The target is a bacterial sugar phosphate isomerase/epimerase.

Target sequence: MEAASYINQFQSKIVCFYFDCGNIMEYGWPDHWIKILGTRIAKVHIKEYSRKIAEKQGRGAGYGVKLLEGDVNWPAVMKALDDIGYNNWTTIEQPGGDSAEGLKDLYNRLTKIHAS

Starting minibinder: MRTSRLRATLQQLSRPHRGITRLVLTLRDEDTDEVIRVRIYIGKNKLYVINDVPDDILDFLDDVFVDN

Folding the sequences together gives this model.
């Protein structure tokens, strides 16, 4: 488990407390990193990312998509969380929750992710 | 009716357990900057709000999270 030891050296507070599924997409695959980090993950942040858009418009543009409309493999992420026994809250880091319509849409997408 | 002046942030969502989803929502009144943290349990067809909140906020939450 050299990768997990290496990450602990450089990202201990951030990695030990929060894992953001979208942010990790700039550096790898979130389901793979969940398996590596295991029980070191204290809290999971749900955020979408599009590598396809980022390749065309720059890294920051990849965050401008709705949940389920990017490149995060949510079924694989949810399976990885199950495999490590993660049963804590998921923290939401997605825009669009500041109106009734947007909040309903966000909740519906989150429900689909959790059921995957 | 102040729901058009509220800013809602969905803070946390649990995975479903025994058919129940738990969530934490922050409601901010854009006029007064008052903030209410609301804890909610969502079952199949019902919403249970743990906090004591006004009826118009209950109606808003029901409309958002429980389709009729």
């Amino acid at each position: 488990m050299e990768a997990a030891s290496y990450i602990n050296q450089f990202q201990s507070k951030i990695v030990c407390f929060y894992f953001d599924c979208g942010n990790i997409m700039e550096y790898g695959w979130p389901d793979h990193w969940i398996k590596i980090l295991g029980t070191r993950i204290a809290k999971v942040h749900i955020k979408e990312y599009s590598r396809k858009i980022a390749e065309k418009q720059g890294r920051g543009a990849g965050y401008g998509v709705k949940l389920l409309e990017g490149d995060v493999n949510w079924p694989a992420v949810m399976k990885a969380l199950d495999d490590i026994g993660y049963n804590n809250w998921t923290t939401i880091e997605q825009p669009g929750g500041d109106s009734a319509e947007g909040l309903k849409d966000l909740y519906n997408r989150l429900t689909k992710i959790h059921a995957s | 009716m102040r729901t058009s002046r509220l800013r809602a942030t969905l803070q946390q969502l649990s995975r479903p357990h025994r058919g129940i989803t738990r969530l934490v929502l922050t409601l901010r009144d854009e006029d007064t900057d008052e903030v209410i943290r609301v804890r909610i349990y969502i079952g199949k067809n019902k919403l249970y709000v743990i906090n004591d909140v006004p009826d118009d906020i209950l109606d808003f939450l029901d409309d958002v999270f429980v389709d009729n």

All structures and binding outcomes here were predicted by computer, and none was measured.

## Step 1: positions 10 and 12

Two swaps in the binder's first strand, L to K at position 10 and Q to M at position 12, came out behind in the prediction. The comparison was with the template, meaning the best design so far, here the starting one. Neither design could be placed reliably on the target, so contacts offered no explanation.

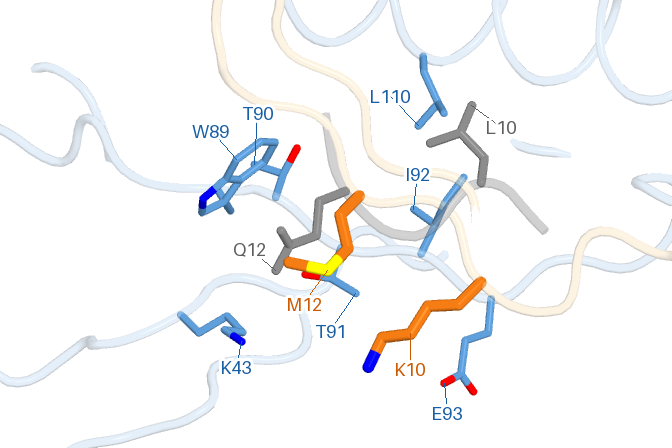
The swaps at 10 and 12 near target W89 to E93, with old side chains gray, new ones orange and target residues blue. These views use one predicted model apiece and draw its polar contacts as dashes; the text follows the consensus of the predictions, so the two can differ.

## Step 2: position 8

Swapping A to L at position 8 left the prediction about level. The larger side chain on the first strand did not settle where the binder sat, and the template stayed.

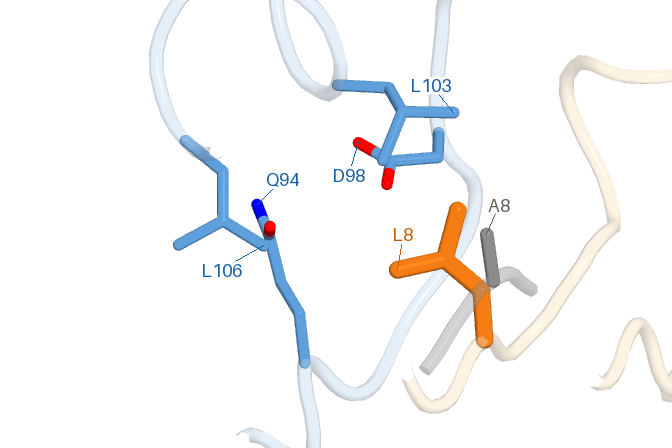
A to L at 8 near target Q94, D98, L103 and L106, with the old binder overlaid on the new pose.

## Step 3: positions 7 and 25

R to A at position 7, together with L to R at position 25, fell behind in the prediction. The pair removed a charge from the first strand and added one to the second. With both placements uncertain, neither swap could be singled out.

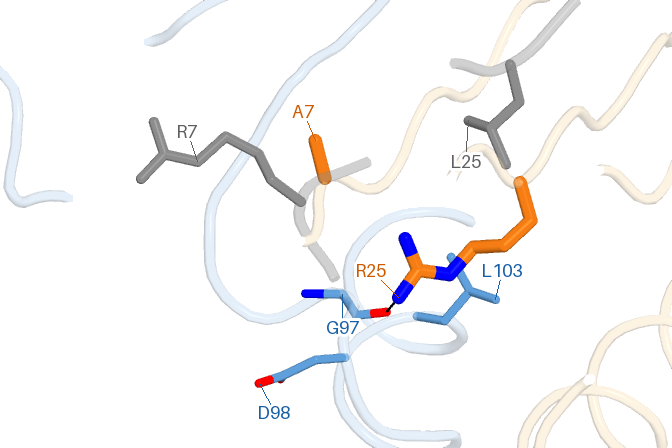
The swaps at 7 and 25 near target G97, D98 and L103, with the old binder overlaid on the new pose.

## Step 4: position 60

With F to Y at position 60, in the binder's helix, the design came out ahead in the prediction and became the template. It now had a well-defined placement, with Y60 resting against target A100. Tyrosine keeps the aromatic ring and adds a hydroxyl, which may suit a partly exposed site, although no hydrogen bond appeared to account for the gain.

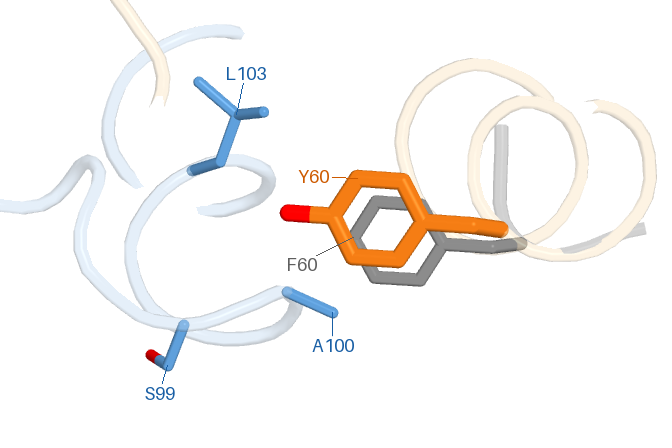
F to Y at 60 beside target S99, A100 and L103.

## Step 5: position 13

L to W at position 13 made little difference to the prediction and was not kept. The loop leucine had lain against target N88 and W89. Tryptophan instead met I92, L110 and H114, with backbone hydrogen bonds to T90. Binder L10 moved from target Y107 to L106, and binder R15 switched its hydrogen bond from the backbone of target H114 to that of Y86. The segment seemed to have shifted, trading one set of contacts for another of similar worth.

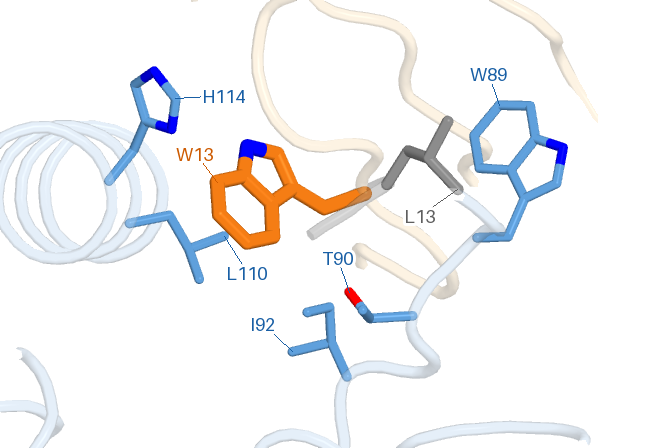
L to W at 13 near target W89, T90, I92, L110 and H114, with the old binder overlaid on the new pose.

## Step 6: position 8

The prediction put A to V at position 8 behind the template. Alanine had touched target L103 while its backbone hydrogen-bonded with that of G97, and with valine the placement became uncertain. Since leucine had been neutral on the starting design, size alone was a poor explanation. Valine's branching next to the backbone may have been the difficulty.

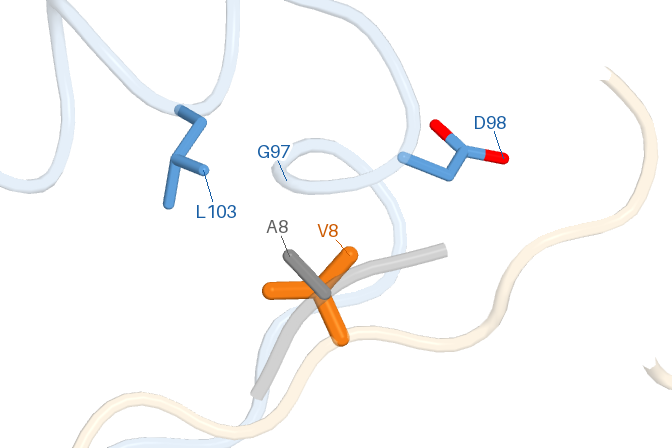
A to V at 8 beside target G97, D98 and L103.

## Step 7: position 65

F to V at position 65 came out far behind in the prediction. From the binder's helix, phenylalanine had leaned on target Y107, and without it the binder lost its defined position. Valine is shorter and has no ring, so it probably could not replace that aromatic contact.

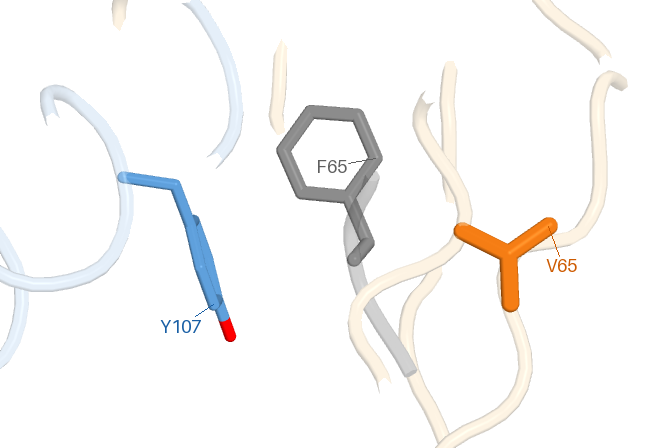
F to V at 65 beside target Y107.

## Step 8: positions 22 and 65

Combining R to P at position 22 with F to L at position 65 also left the design far behind in the prediction. Binder R22 had only grazed target W89, F65 had contacted Y107, and the variant had no reliable placement. Proline, which lacks a backbone NH, may have disrupted the second strand, and leucine again removed the ring at 65. Either could have been responsible.

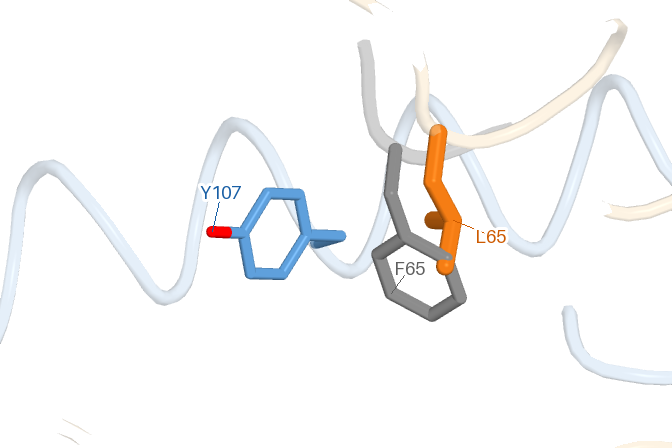
F to L at 65 beside target Y107, with the variant overlaid on the earlier design's pose.

## Step 9: position 11

After Q to Y at position 11, the design trailed in the prediction. Glutamine had both touched and hydrogen-bonded to target T91, whereas tyrosine left the binding position unresolved. A broad, rigid ring may have fitted this stretch of the target's strand less well than a flexible chain.

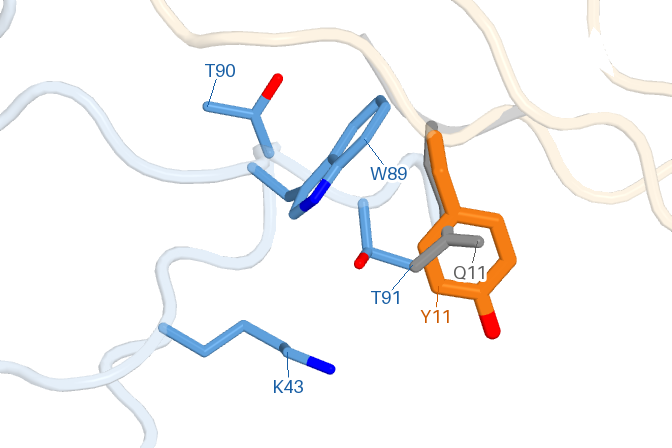
Q to Y at 11 near target K43, W89, T90 and T91.

## Step 10: position 14

S to P at position 14 moved ahead in the prediction and was carried forward. The loop serine had touched target Y86 and hydrogen-bonded to the backbone of N88. Proline gave up those bonds and nestled against T90 and H114. Elsewhere, binder Q11 gained contact with target W89, and binder D67 formed a salt bridge with target K104. Proline's ring probably supplied nonpolar surface while restraining the loop in a useful shape.

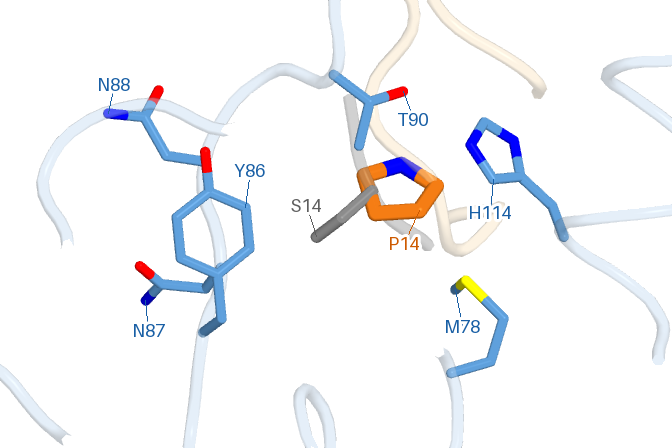
S to P at 14 among target Y86, N88, T90 and H114.

## Step 11: position 30

The prediction was essentially unchanged by E to N at position 30, and the template stayed. The loop glutamate had just brushed target D98, and asparagine made no lasting contact. Removing a negative charge near another can help, but this one was probably too peripheral to matter.

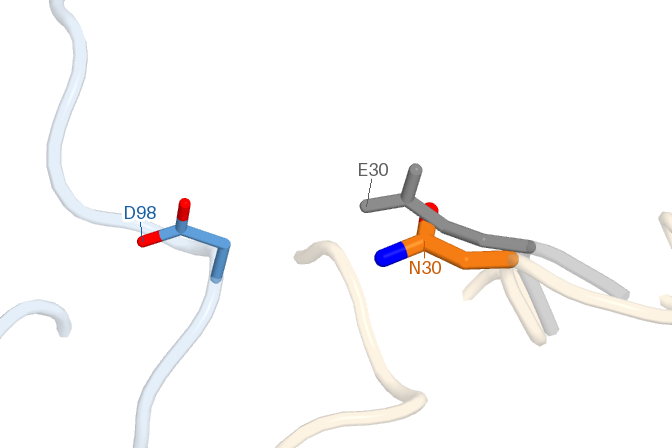
E to N at 30 near target D98.

## Step 12: positions 11 and 12

Q to M at both position 11 and position 12 came out ahead in the prediction, giving a new template. M11 still lay against target W89 and T91, though it lost glutamine's hydrogen bond to T91. M12 kept the backbone bonds to target T90 and the contacts with L110 and H114, and also reached Y107 and T111.

Neighboring side chains on a strand point opposite ways, so these flexible, nonpolar residues could cover different patches. The gain belonged to the pair, as neither was tried alone. M12's presence here suggested that K10 had been the liability in step 1, though the templates differed.

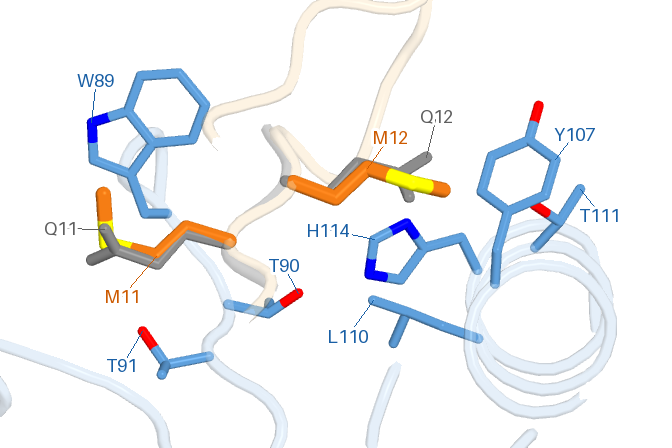
Q to M at 11 and 12 against target W89, T91, Y107, L110, T111 and H114.

## Step 13: position 12

M to Y at position 12 dropped the design far behind in the prediction. Methionine had fitted against Y107, L110, T111 and H114 on the target's helix while its backbone paired with T90. With tyrosine, no dependable placement remained. The ring was probably too bulky and stiff for a space that both glutamine and methionine could enter.

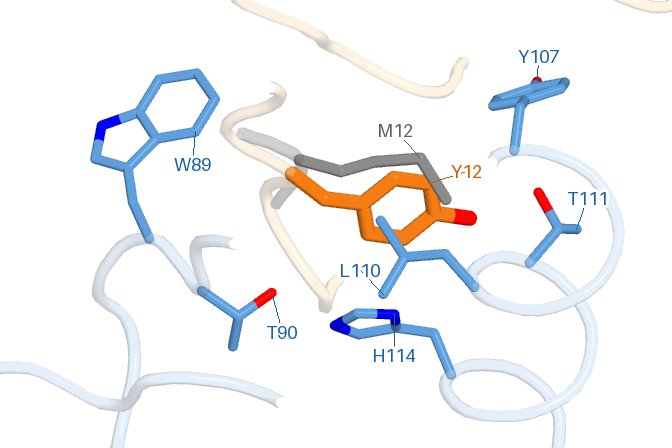
M to Y at 12 near target T90, Y107, L110, T111 and H114.

## Step 14: position 14

Reverting P to S at position 14 came out behind in the prediction. Serine returned to target Y86 and N88 and made backbone-directed hydrogen bonds, but the contacts with T90 and H114 went, as did that of binder M12 with target T111. This supported the reading of step 10, that proline's fit outweighed the extra hydrogen bonds.

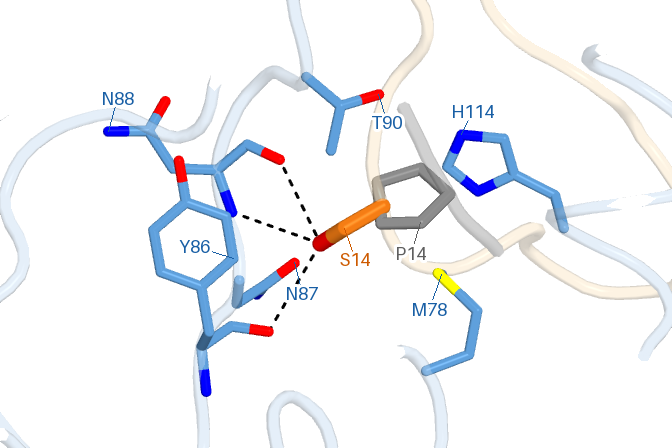
P to S at 14 among target Y86, N88, T90 and H114.

## Step 15: positions 11 and 13

In the prediction, M to E at position 11 with L to A at position 13 landed far behind. E11 formed a salt bridge with target K43 and still touched T91, but left W89. A13 kept W89 and lost N88. Binder P14 slid from target T90 and H114 to N87 and N88, and binder M12 lost target T111. The salt bridge apparently could not offset the lost packing, though the cost could not be divided between the swaps.

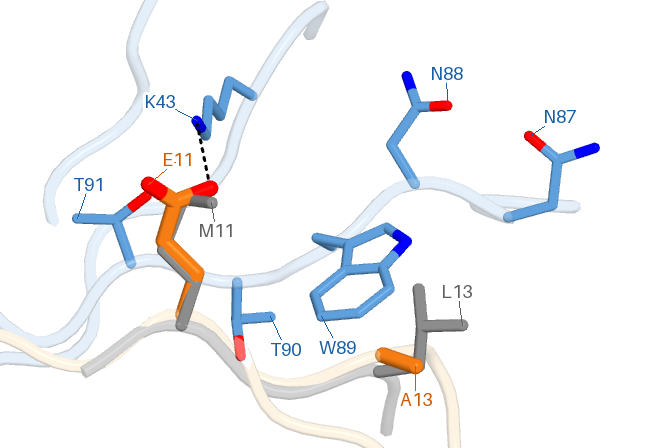
M to E at 11 and L to A at 13 near target K43, N88, W89 and T91.

## Step 16: position 24

V to R at position 24, on the second strand, came out ahead in the prediction and joined the template. Both side chains contacted target W89, so the contacts alone did not explain the gain. Arginine's long chain and flat, charged tip can lie favorably over a tryptophan ring, which is one possible reason.

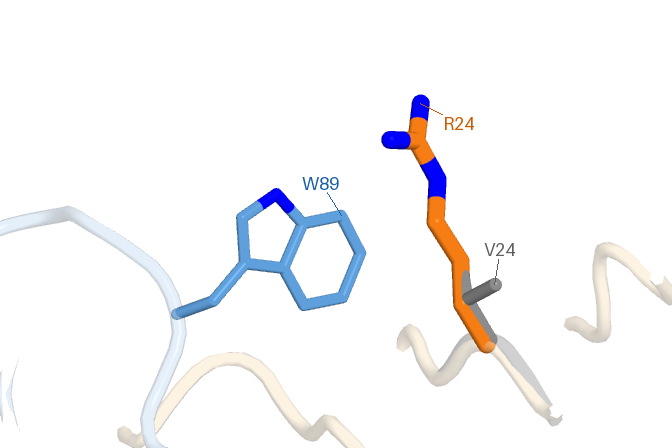
V to R at 24 beside target W89.

## Step 17: position 6

L to V at position 6 put the design far behind in the prediction. On the first strand, leucine had only skimmed target G97, D98 and S99, and valine skimmed D98 alone. Such faint contacts did not explain so large a loss. Leucine may have supported the binder's own fold.

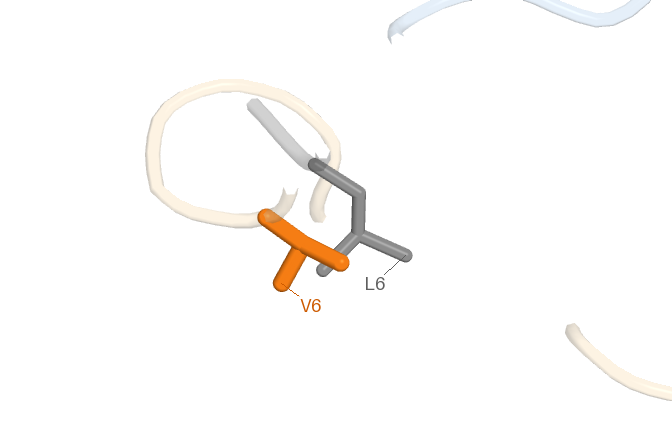
L to V at 6, with the old binder overlaid on the new pose and no target residue close enough to draw.

## Step 18: positions 6 and 11

Pairing L to V at position 6 with M to E at position 11 likewise came out far behind in the prediction. Binder M11 had covered target W89 and T91, and the variant could no longer be placed with confidence. Since V6 alone had already been costly, this step did not establish glutamate's own effect.

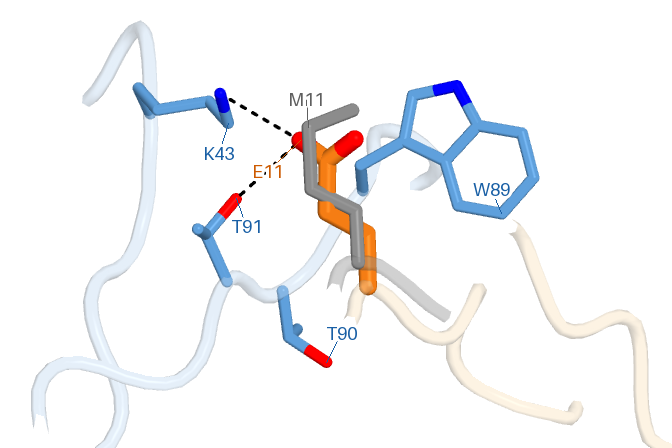
M to E at 11 near target K43, W89, T90 and T91.

## Step 19: position 63

D to R at position 63, in the helix, finished about even in the prediction and was not kept. Both residues made only glancing contact with target K104, which probably explained why reversing the charge mattered so little.

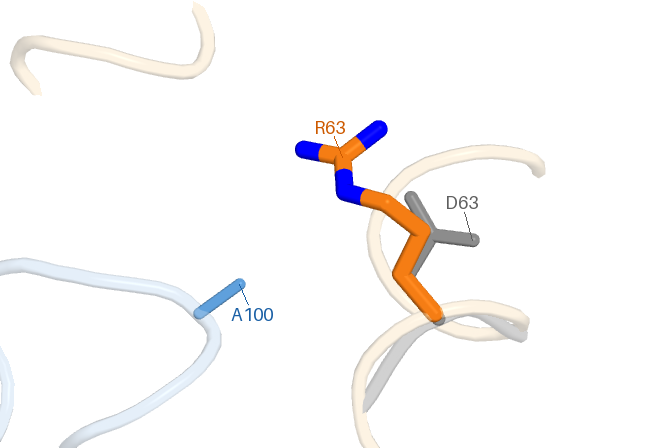
D to R at 63 near target A100.

## The final design

The best design was the template from step 16, far ahead of the start in the prediction and with a confidently modelled interface. It carried Q to M at positions 11 and 12, S to P at 14, V to R at 24 and F to Y at 60.

Final sequence: MRTSRLRATLMMLPRPHRGITRLRLTLRDEDTDEVIRVRIYIGKNKLYVINDVPDDILDYLDDVFVDN

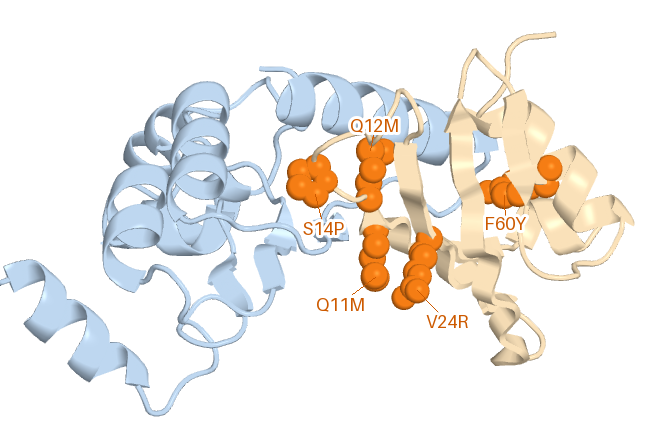
The final complex, with the target pale blue, the binder pale orange and side chains that differ from the start as orange spheres.

## What this target wants from a binder

The predictions favored a binder strand running along the target, with backbone hydrogen bonds from binder A8, L10 and M12 to target G97, I92 and T90, respectively. The preferred side chains were small at 8, nonpolar at 10, and flexible and nonpolar at 11 and 12, followed by proline at 14 against target T90 and H114.

Target W89 was covered by binder M11, L13, R22 and R24, with arginine preferred to valine at 24. On the target's helix, Y107 met binder L10, M12, L23, I42 and the aromatic F65, while binder Y60 and V64 lay against A100 and L103. Salt bridges from binder R15 to target D82 and binder D67 to target K104 completed the modelled interface.

The predictions argued against tyrosine at 11 or 12, serine at 14, and valine at 6, 8 or 65. K10, R25, A7, E11, A13, P22 and L65 appeared only in losing pairs, so the case against each was less certain. The swaps at the peripheral positions 30 and 63 offered no predicted gain.